Student: The target is an antitoxin from Enterobacterales, possibly just one domain of it, and the binder is a nanobody.

Target sequence: MTIMKTKYIVIIQRAWRNDSGIGIIYSSDQIGFDKRDKAIAHGFKLGEGDDFNIGVLVNDRLVSIDWMNKPVDTEPHVLREAEEQLCLI

Starting nanobody: QVQLVESGGGLVQAGGSLRLSCAASGSTFGLNAMGWYRQAPGKQRDFLAVITSDGTAYYADSVKGRFTISRDNAKNTAYLQMNSLKVEDTAVYYCAATEGDYLSRFYWGQGTQVTVSS

Here is the predicted structure of the unmutated complex.
């Protein structure tokens, strides 16, 4: 029997560009919420002018990066890179 | 370039109400979210409320039940109805907006002063 546990975290994303390439830096205070709307409100508190998204964790694995309530990235390689940068894996 | 203009601030007695407006212009792609923040002297800027283009609203706990955010997409305008105002609501109120849903930047208005007297 598998118990699914969903948590929501705030992810702040910043693009970088230099002579070596382009990419995205992910950061998070790792505070998990059991309700999406609480994570969203938390993101707006933290991100005074900084863009942020909602990381959706199912059983501690990142399955989606959402803008508020809409998935904007579910590609496995993007999610794994975010997990590695955020030290979730 | 997106430009945001706040209006509706002023002096009001405690227990009173004000309605702030934020008119946006210059957006090529339309605004995904519009919101309100405030900053009192010597304090960090506080999030109050945000509303997405589909009308979904999110509030800080400190103002839930007293403040209502709404928007008119045809006018690119957001509103903040503030009821039951308290002296501690005295601050400069800023409108904010974003065009995107990924790697977006926020645009900020210049702010409007709200002063609540007892």

What is the site like?

Tutor: It spans a helix carrying the target's Phe44, strands bearing Gln13, Trp67 and Val72, and loops holding Asp51 and Met68. Numbering runs sequentially along each chain, without an antibody scheme. All structures and binding effects here are inferred by computation, not observed.

Student: Each mutation goes into the best nanobody so far, the reference. Is predicted binding stronger or weaker with p.Tyr58Asn?

Tutor: Weaker. In CDR2, Tyr58 lies against the target's Asp37, Ile40 and Met68. Asparagine is probably too small and polar to cover that patch, though the mutant cannot be docked reliably enough to check.

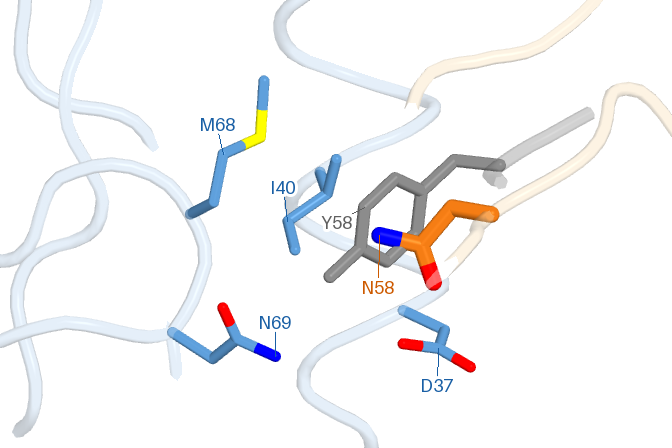
The p.Tyr58Asn mutation near Asp37, Ile40, Met68 and Asn69, with the old side chain gray, the new one orange and target residues blue. In every panel, a dashed line is a polar contact in that particular model; some don't hold up in repeat predictions, and the text doesn't count them.

Student: Would p.Phe106Ile bind better or worse?

Tutor: Worse than the reference, by prediction. Phe106 in CDR3 rests on the target's Phe44 and Gly49. A flat ring may suit that surface better than a branched chain, but the mutant's placement is uncertain.

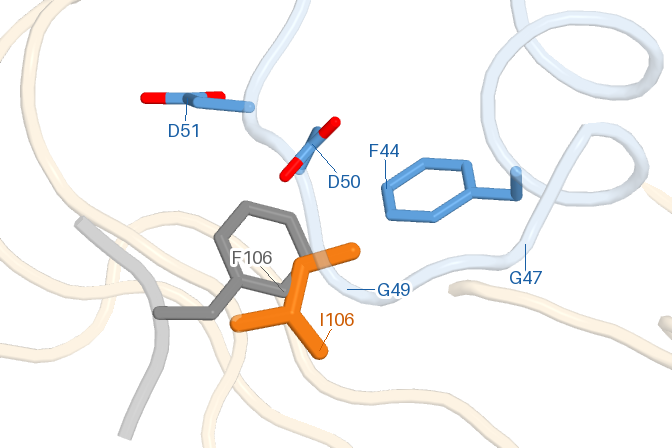
The p.Phe106Ile mutation near the target's Phe44, Gly49 and Asp50.

Student: Does combining p.Tyr102Ile and p.Phe106Pro hurt?

Tutor: Yes, predicted binding suffers. CDR3 loses two rings: Tyr102, against the target's Gln13 and Val72, and Phe106, against Phe44 and Gly49. No trustworthy arrangement emerges, and the blame cannot be divided.

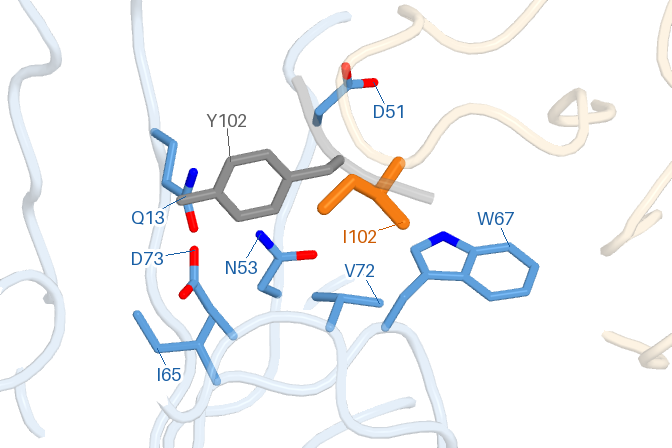
The p.Tyr102Ile mutation near the target's Gln13, Trp67 and Val72.

Student: Can I make p.Asn32Ser without expecting to lose binding?

Tutor: Yes, predicted binding holds steady. Asn32 in CDR1 leans on the target's Trp67, whereas serine hydrogen-bonds to it. Salt bridges to the target's Glu48 and Lys70 appear elsewhere, with no net benefit, so the starting design remains the reference.

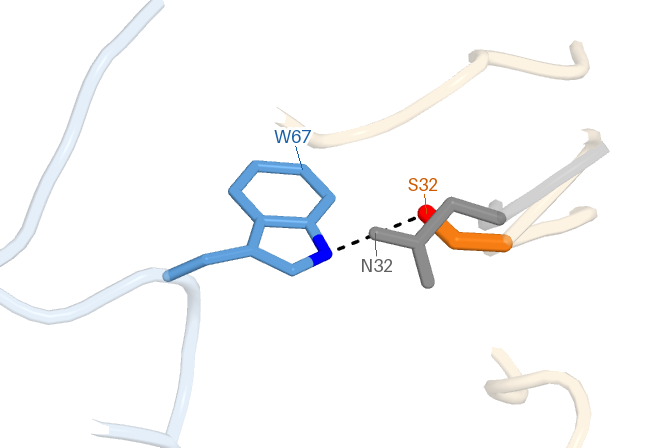
The p.Asn32Ser mutation beside the target's Trp67.

Student: What is the expected outcome of p.Ser104Lys?

Tutor: Likely improved. Ser104 in CDR3 offers only a backbone hydrogen bond to the target's Asp51. Lysine keeps it, adds a salt bridge to Asp51, lies along Trp67, and hydrogen-bonds to Asn53 and the Phe52 backbone. Its long stem and charged tip seem well matched to this acidic spot beside a ring. The binder's Tyr58 and Tyr102 gain hydrogen bonds too. This mutant becomes the reference.

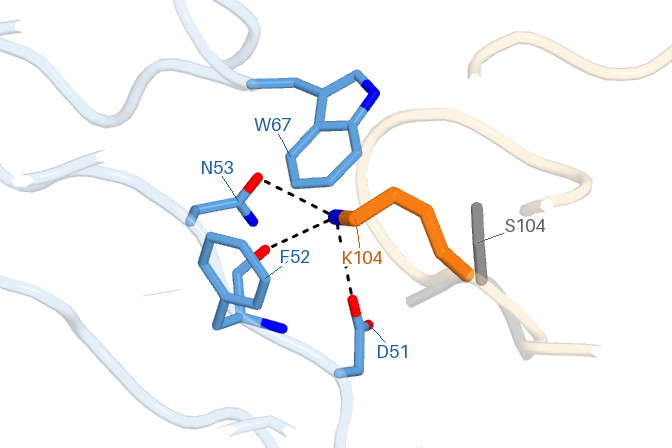
The p.Ser104Lys mutation among the target's Asp51, Phe52, Asn53 and Trp67.

Student: Is p.Tyr58Pro with p.Asp101Leu predicted to be stronger or weaker?

Tutor: Weaker. Proline still meets the target's Asp37, Ile40 and Met68 but loses tyrosine's hydrogen bond to Asn69, although the binder's Thr56 picks one up. In CDR3, Asp101 only grazes the target's Asn53 and Trp67, and leucine finds no lasting contact. Either mutation could be responsible.

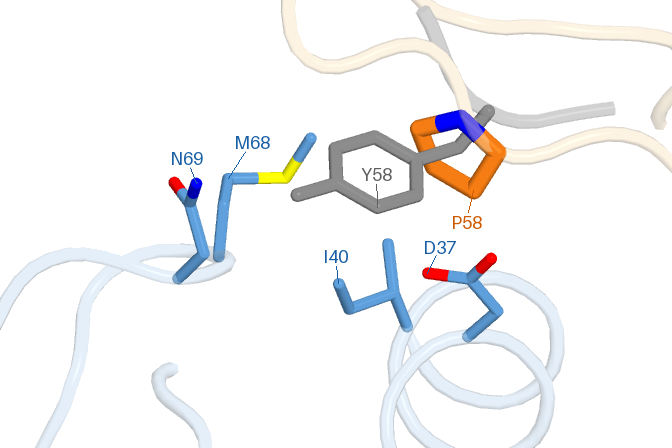
The p.Tyr58Pro mutation near the target's Asp37, Ile40, Met68 and Asn69.

Student: Would p.Tyr102Asn plus p.Leu103Thr bind better or worse?

Tutor: Far worse, in the prediction. Tyr102 hydrogen-bonds through its backbone to the target's Gln13 and Asn53, also bonds to Tyr26, and contacts Ile24, Val72 and Asp73. Its neighbor Leu103 touches Ile24. Neither short, polar replacement keeps a steady contact, and the binder's Asn32 and Tyr37 lose contacts too. Together, the mutations seem to loosen the hold of CDR3.

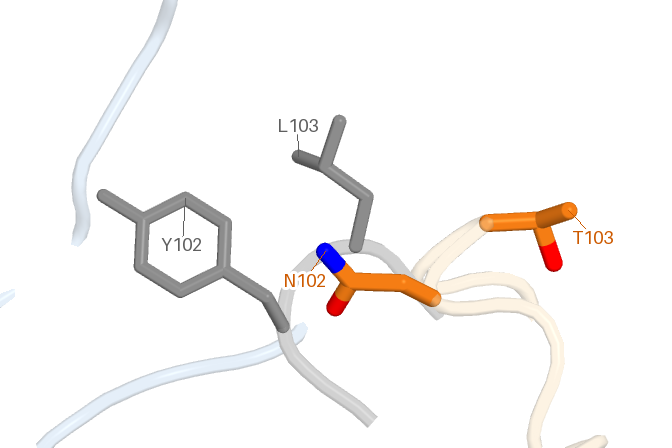
The p.Tyr102Asn and p.Leu103Thr mutations, with the old binder laid onto the new pose and no target residue close enough to draw.

Student: Does p.Tyr102Lys hurt?

Tutor: No, it is predicted to help. Lysine keeps both backbone hydrogen bonds and the contacts with the target's Val72 and Asp73. It gives up Ile24 and Tyr26 but forms a salt bridge with Asp73, which plausibly outweighs those losses. The reference now carries Lys102 and Lys104.

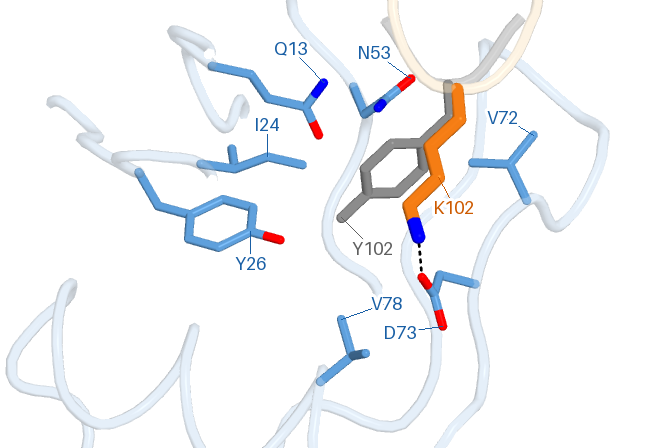
The p.Tyr102Lys mutation near the target's Gln13, Asn53, Val72 and Asp73.

Student: Can I make p.Val50Ile without expecting a loss?

Tutor: No, predicted binding drops. Val50 in CDR2 touches the target's Phe44, and isoleucine reaches both Phe44 and Met68. The contacts do not explain the drop, though the extra carbon might crowd a snug space.

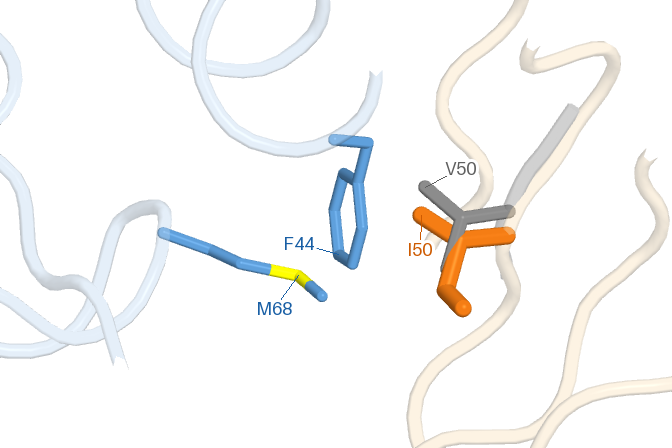
The p.Val50Ile mutation beside the target's Phe44 and Met68.

Student: What should I expect from p.Thr56Asp with p.Asp101Tyr?

Tutor: Likely an improvement. Thr56 in CDR2 only brushes the target's Asn69, whereas aspartate, a good acceptor, hydrogen-bonds to it. Tyr101 settles against the target's Val72, which Asp101 merely skims, and the binder's Val50 gains contact with Met68. Neither mutation can be credited alone, and both enter the reference.

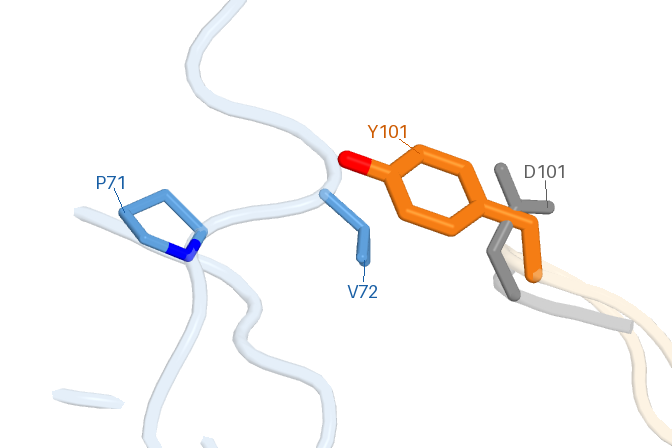
The p.Asp101Tyr mutation beside the target's Pro71 and Val72.

Student: Is predicted binding stronger or weaker with p.Leu103Phe?

Tutor: Neither; about equal. Leu103 sits against the target's Gln13 and Ile24. Phenylalanine keeps both and adds Ala15, so there seems to be room for a ring but little reward. Leucine stays.

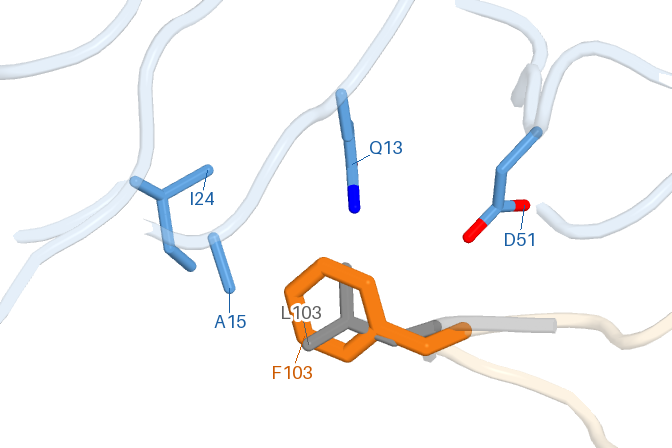
The p.Leu103Phe mutation near the target's Gln13, Ala15 and Ile24.

Student: Would p.Lys102Phe bind better or worse?

Tutor: The prediction is worse than the reference. Phenylalanine lies against the target's Gln13 and Ile24, losing the Asp73 salt bridge, the Val72 contact and both backbone hydrogen bonds. Elsewhere, the binder's hold on Trp67 loosens. This supports the idea that position 102 benefits more from positive charge than from a ring.

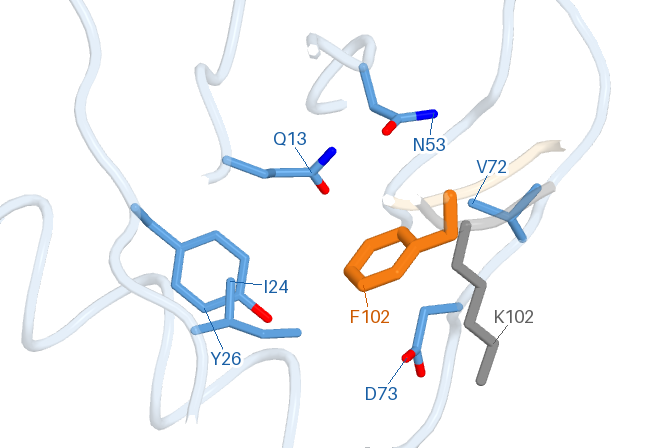
The p.Lys102Phe mutation near the target's Gln13, Ile24, Val72 and Asp73.

Student: Does p.Leu103Ile hurt?

Tutor: Yes, it is predicted to. Isoleucine keeps the target's Ile24 but loses Gln13, and the binder's Thr98 slips off Trp67. Leucine and phenylalanine both branch farther from the backbone, so shape may matter here as well as greasiness.

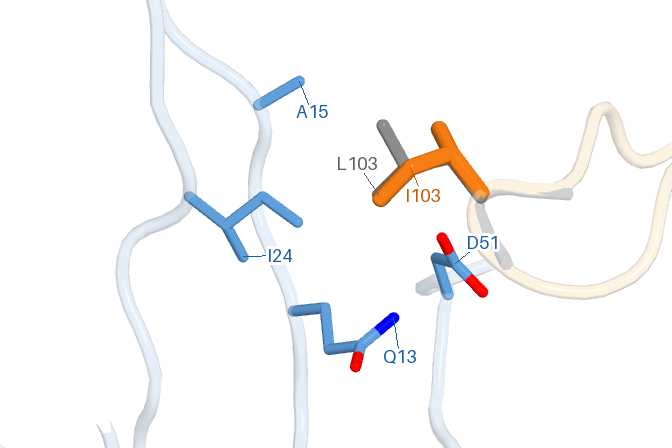
The p.Leu103Ile mutation near the target's Gln13, Ala15 and Ile24.

Student: Can I make p.Asn32Asp without expecting weaker binding?

Tutor: Yes, it should hold steady in the prediction. Asn32 now both touches and hydrogen-bonds to the target's Trp67. Aspartate keeps just the bond, as serine does, and the binder's Val50 loses Met68. A small hydrogen-bonding side chain seems sufficient, and the reference keeps asparagine.

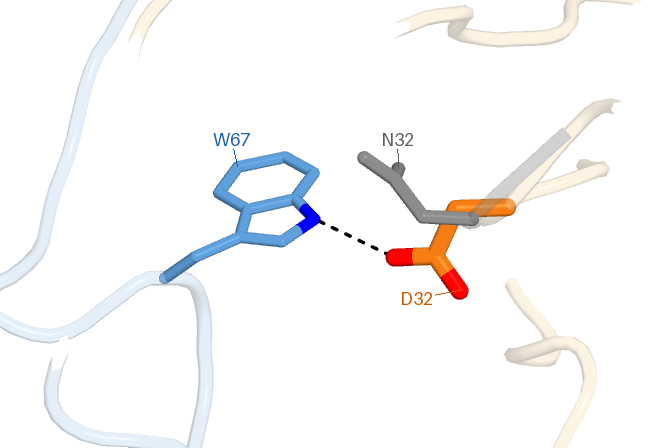
The p.Asn32Asp mutation beside the target's Trp67.

Student: What is the expected outcome of p.Tyr58Leu?

Tutor: Likely impaired. Leucine touches the target's Asp37, Ile40 and Ala41 but loses Met68 and the hydrogen bond to Asn69. The binder's Asp56 also lets go of Asn69, and Val50 of Met68. Tyrosine apparently bridges helix and loop with a reach and a hydroxyl that leucine lacks.

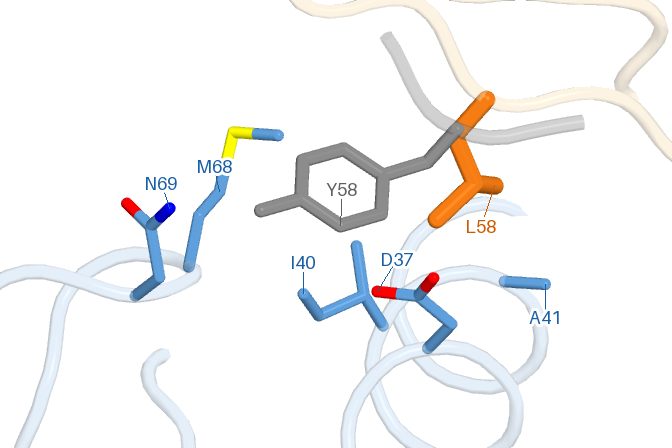
The p.Tyr58Leu mutation near the target's Asp37, Ile40, Ala41, Met68 and Asn69.

Student: Is p.Tyr101Glu predicted to bind more strongly or more weakly?

Tutor: More weakly. Glutamate trades the target's Val72 for contact with Trp67 and a backbone hydrogen bond to Asn53. Meanwhile, the binder's Asn32 and Tyr58 lose their hydrogen bonds to Trp67 and Asn69. Negative charge may be unwelcome beside these largely nonpolar residues.

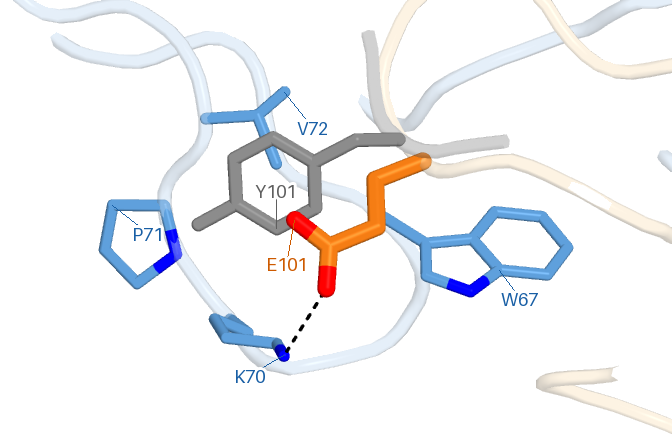
The p.Tyr101Glu mutation near the target's Trp67, Lys70, Pro71 and Val72.

Student: Would p.Tyr101Ile bind better or worse?

Tutor: Neither; the prediction is about the same. Isoleucine only skims the target's Trp67 and Val72, so tyrosine's firmer contact with Val72 appears dispensable. Elsewhere, the binder's Lys64 no longer sits near the like-charged Lys38 of the target, which might offset a loss. Tyrosine stays.

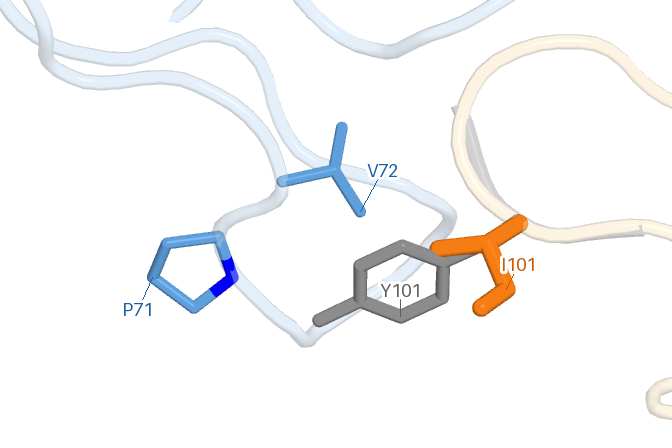
The p.Tyr101Ile mutation beside the target's Pro71 and Val72.

Student: Which design is best overall?

Tutor: The one carrying p.Thr56Asp, p.Asp101Tyr, p.Tyr102Lys and p.Ser104Lys. It is predicted to bind far better than the starting nanobody, with moderate confidence in the modelled interface.

Final nanobody: QVQLVESGGGLVQAGGSLRLSCAASGSTFGLNAMGWYRQAPGKQRDFLAVITSDGDAYYADSVKGRFTISRDNAKNTAYLQMNSLKVEDTAVYYCAATEGYKLKRFYWGQGTQVTVSS

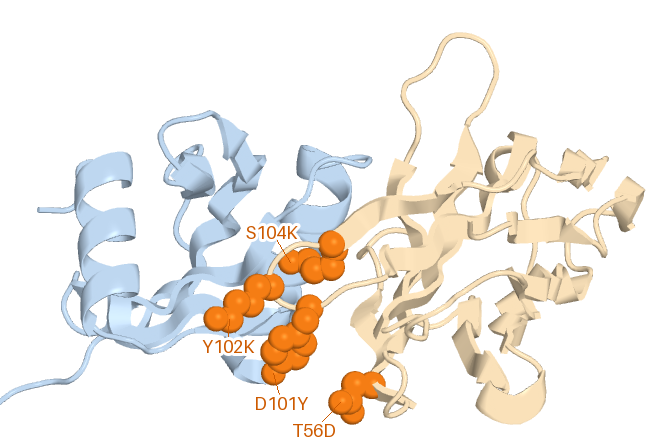
The whole final complex, with the target pale blue, the binder pale orange and side chains that differ from the start as orange spheres.

Student: What does this target want from a binder?

Tutor: The predictions most clearly favor lysines at binder positions 102 and 104, pairing with the target's Asp73 and Asp51 while their backbones hydrogen-bond to the target. They also favor Tyr58 spanning Ile40, Met68 and Asn69, and Phe106 and Val50 against Phe44. The framework's Tyr37 and Phe47 meet Phe44 too, though neither is varied.

Position 103 suits leucine or phenylalanine, while 32 accepts asparagine, serine or aspartate. Asp56 and Tyr101 are favored as a pair, although isoleucine serves about as well at 101.

The predictions argue against smaller side chains at 58 and 106, isoleucine at 50 or 103, glutamate at 101, phenylalanine at 102, and short polar residues at 102 and 103 together.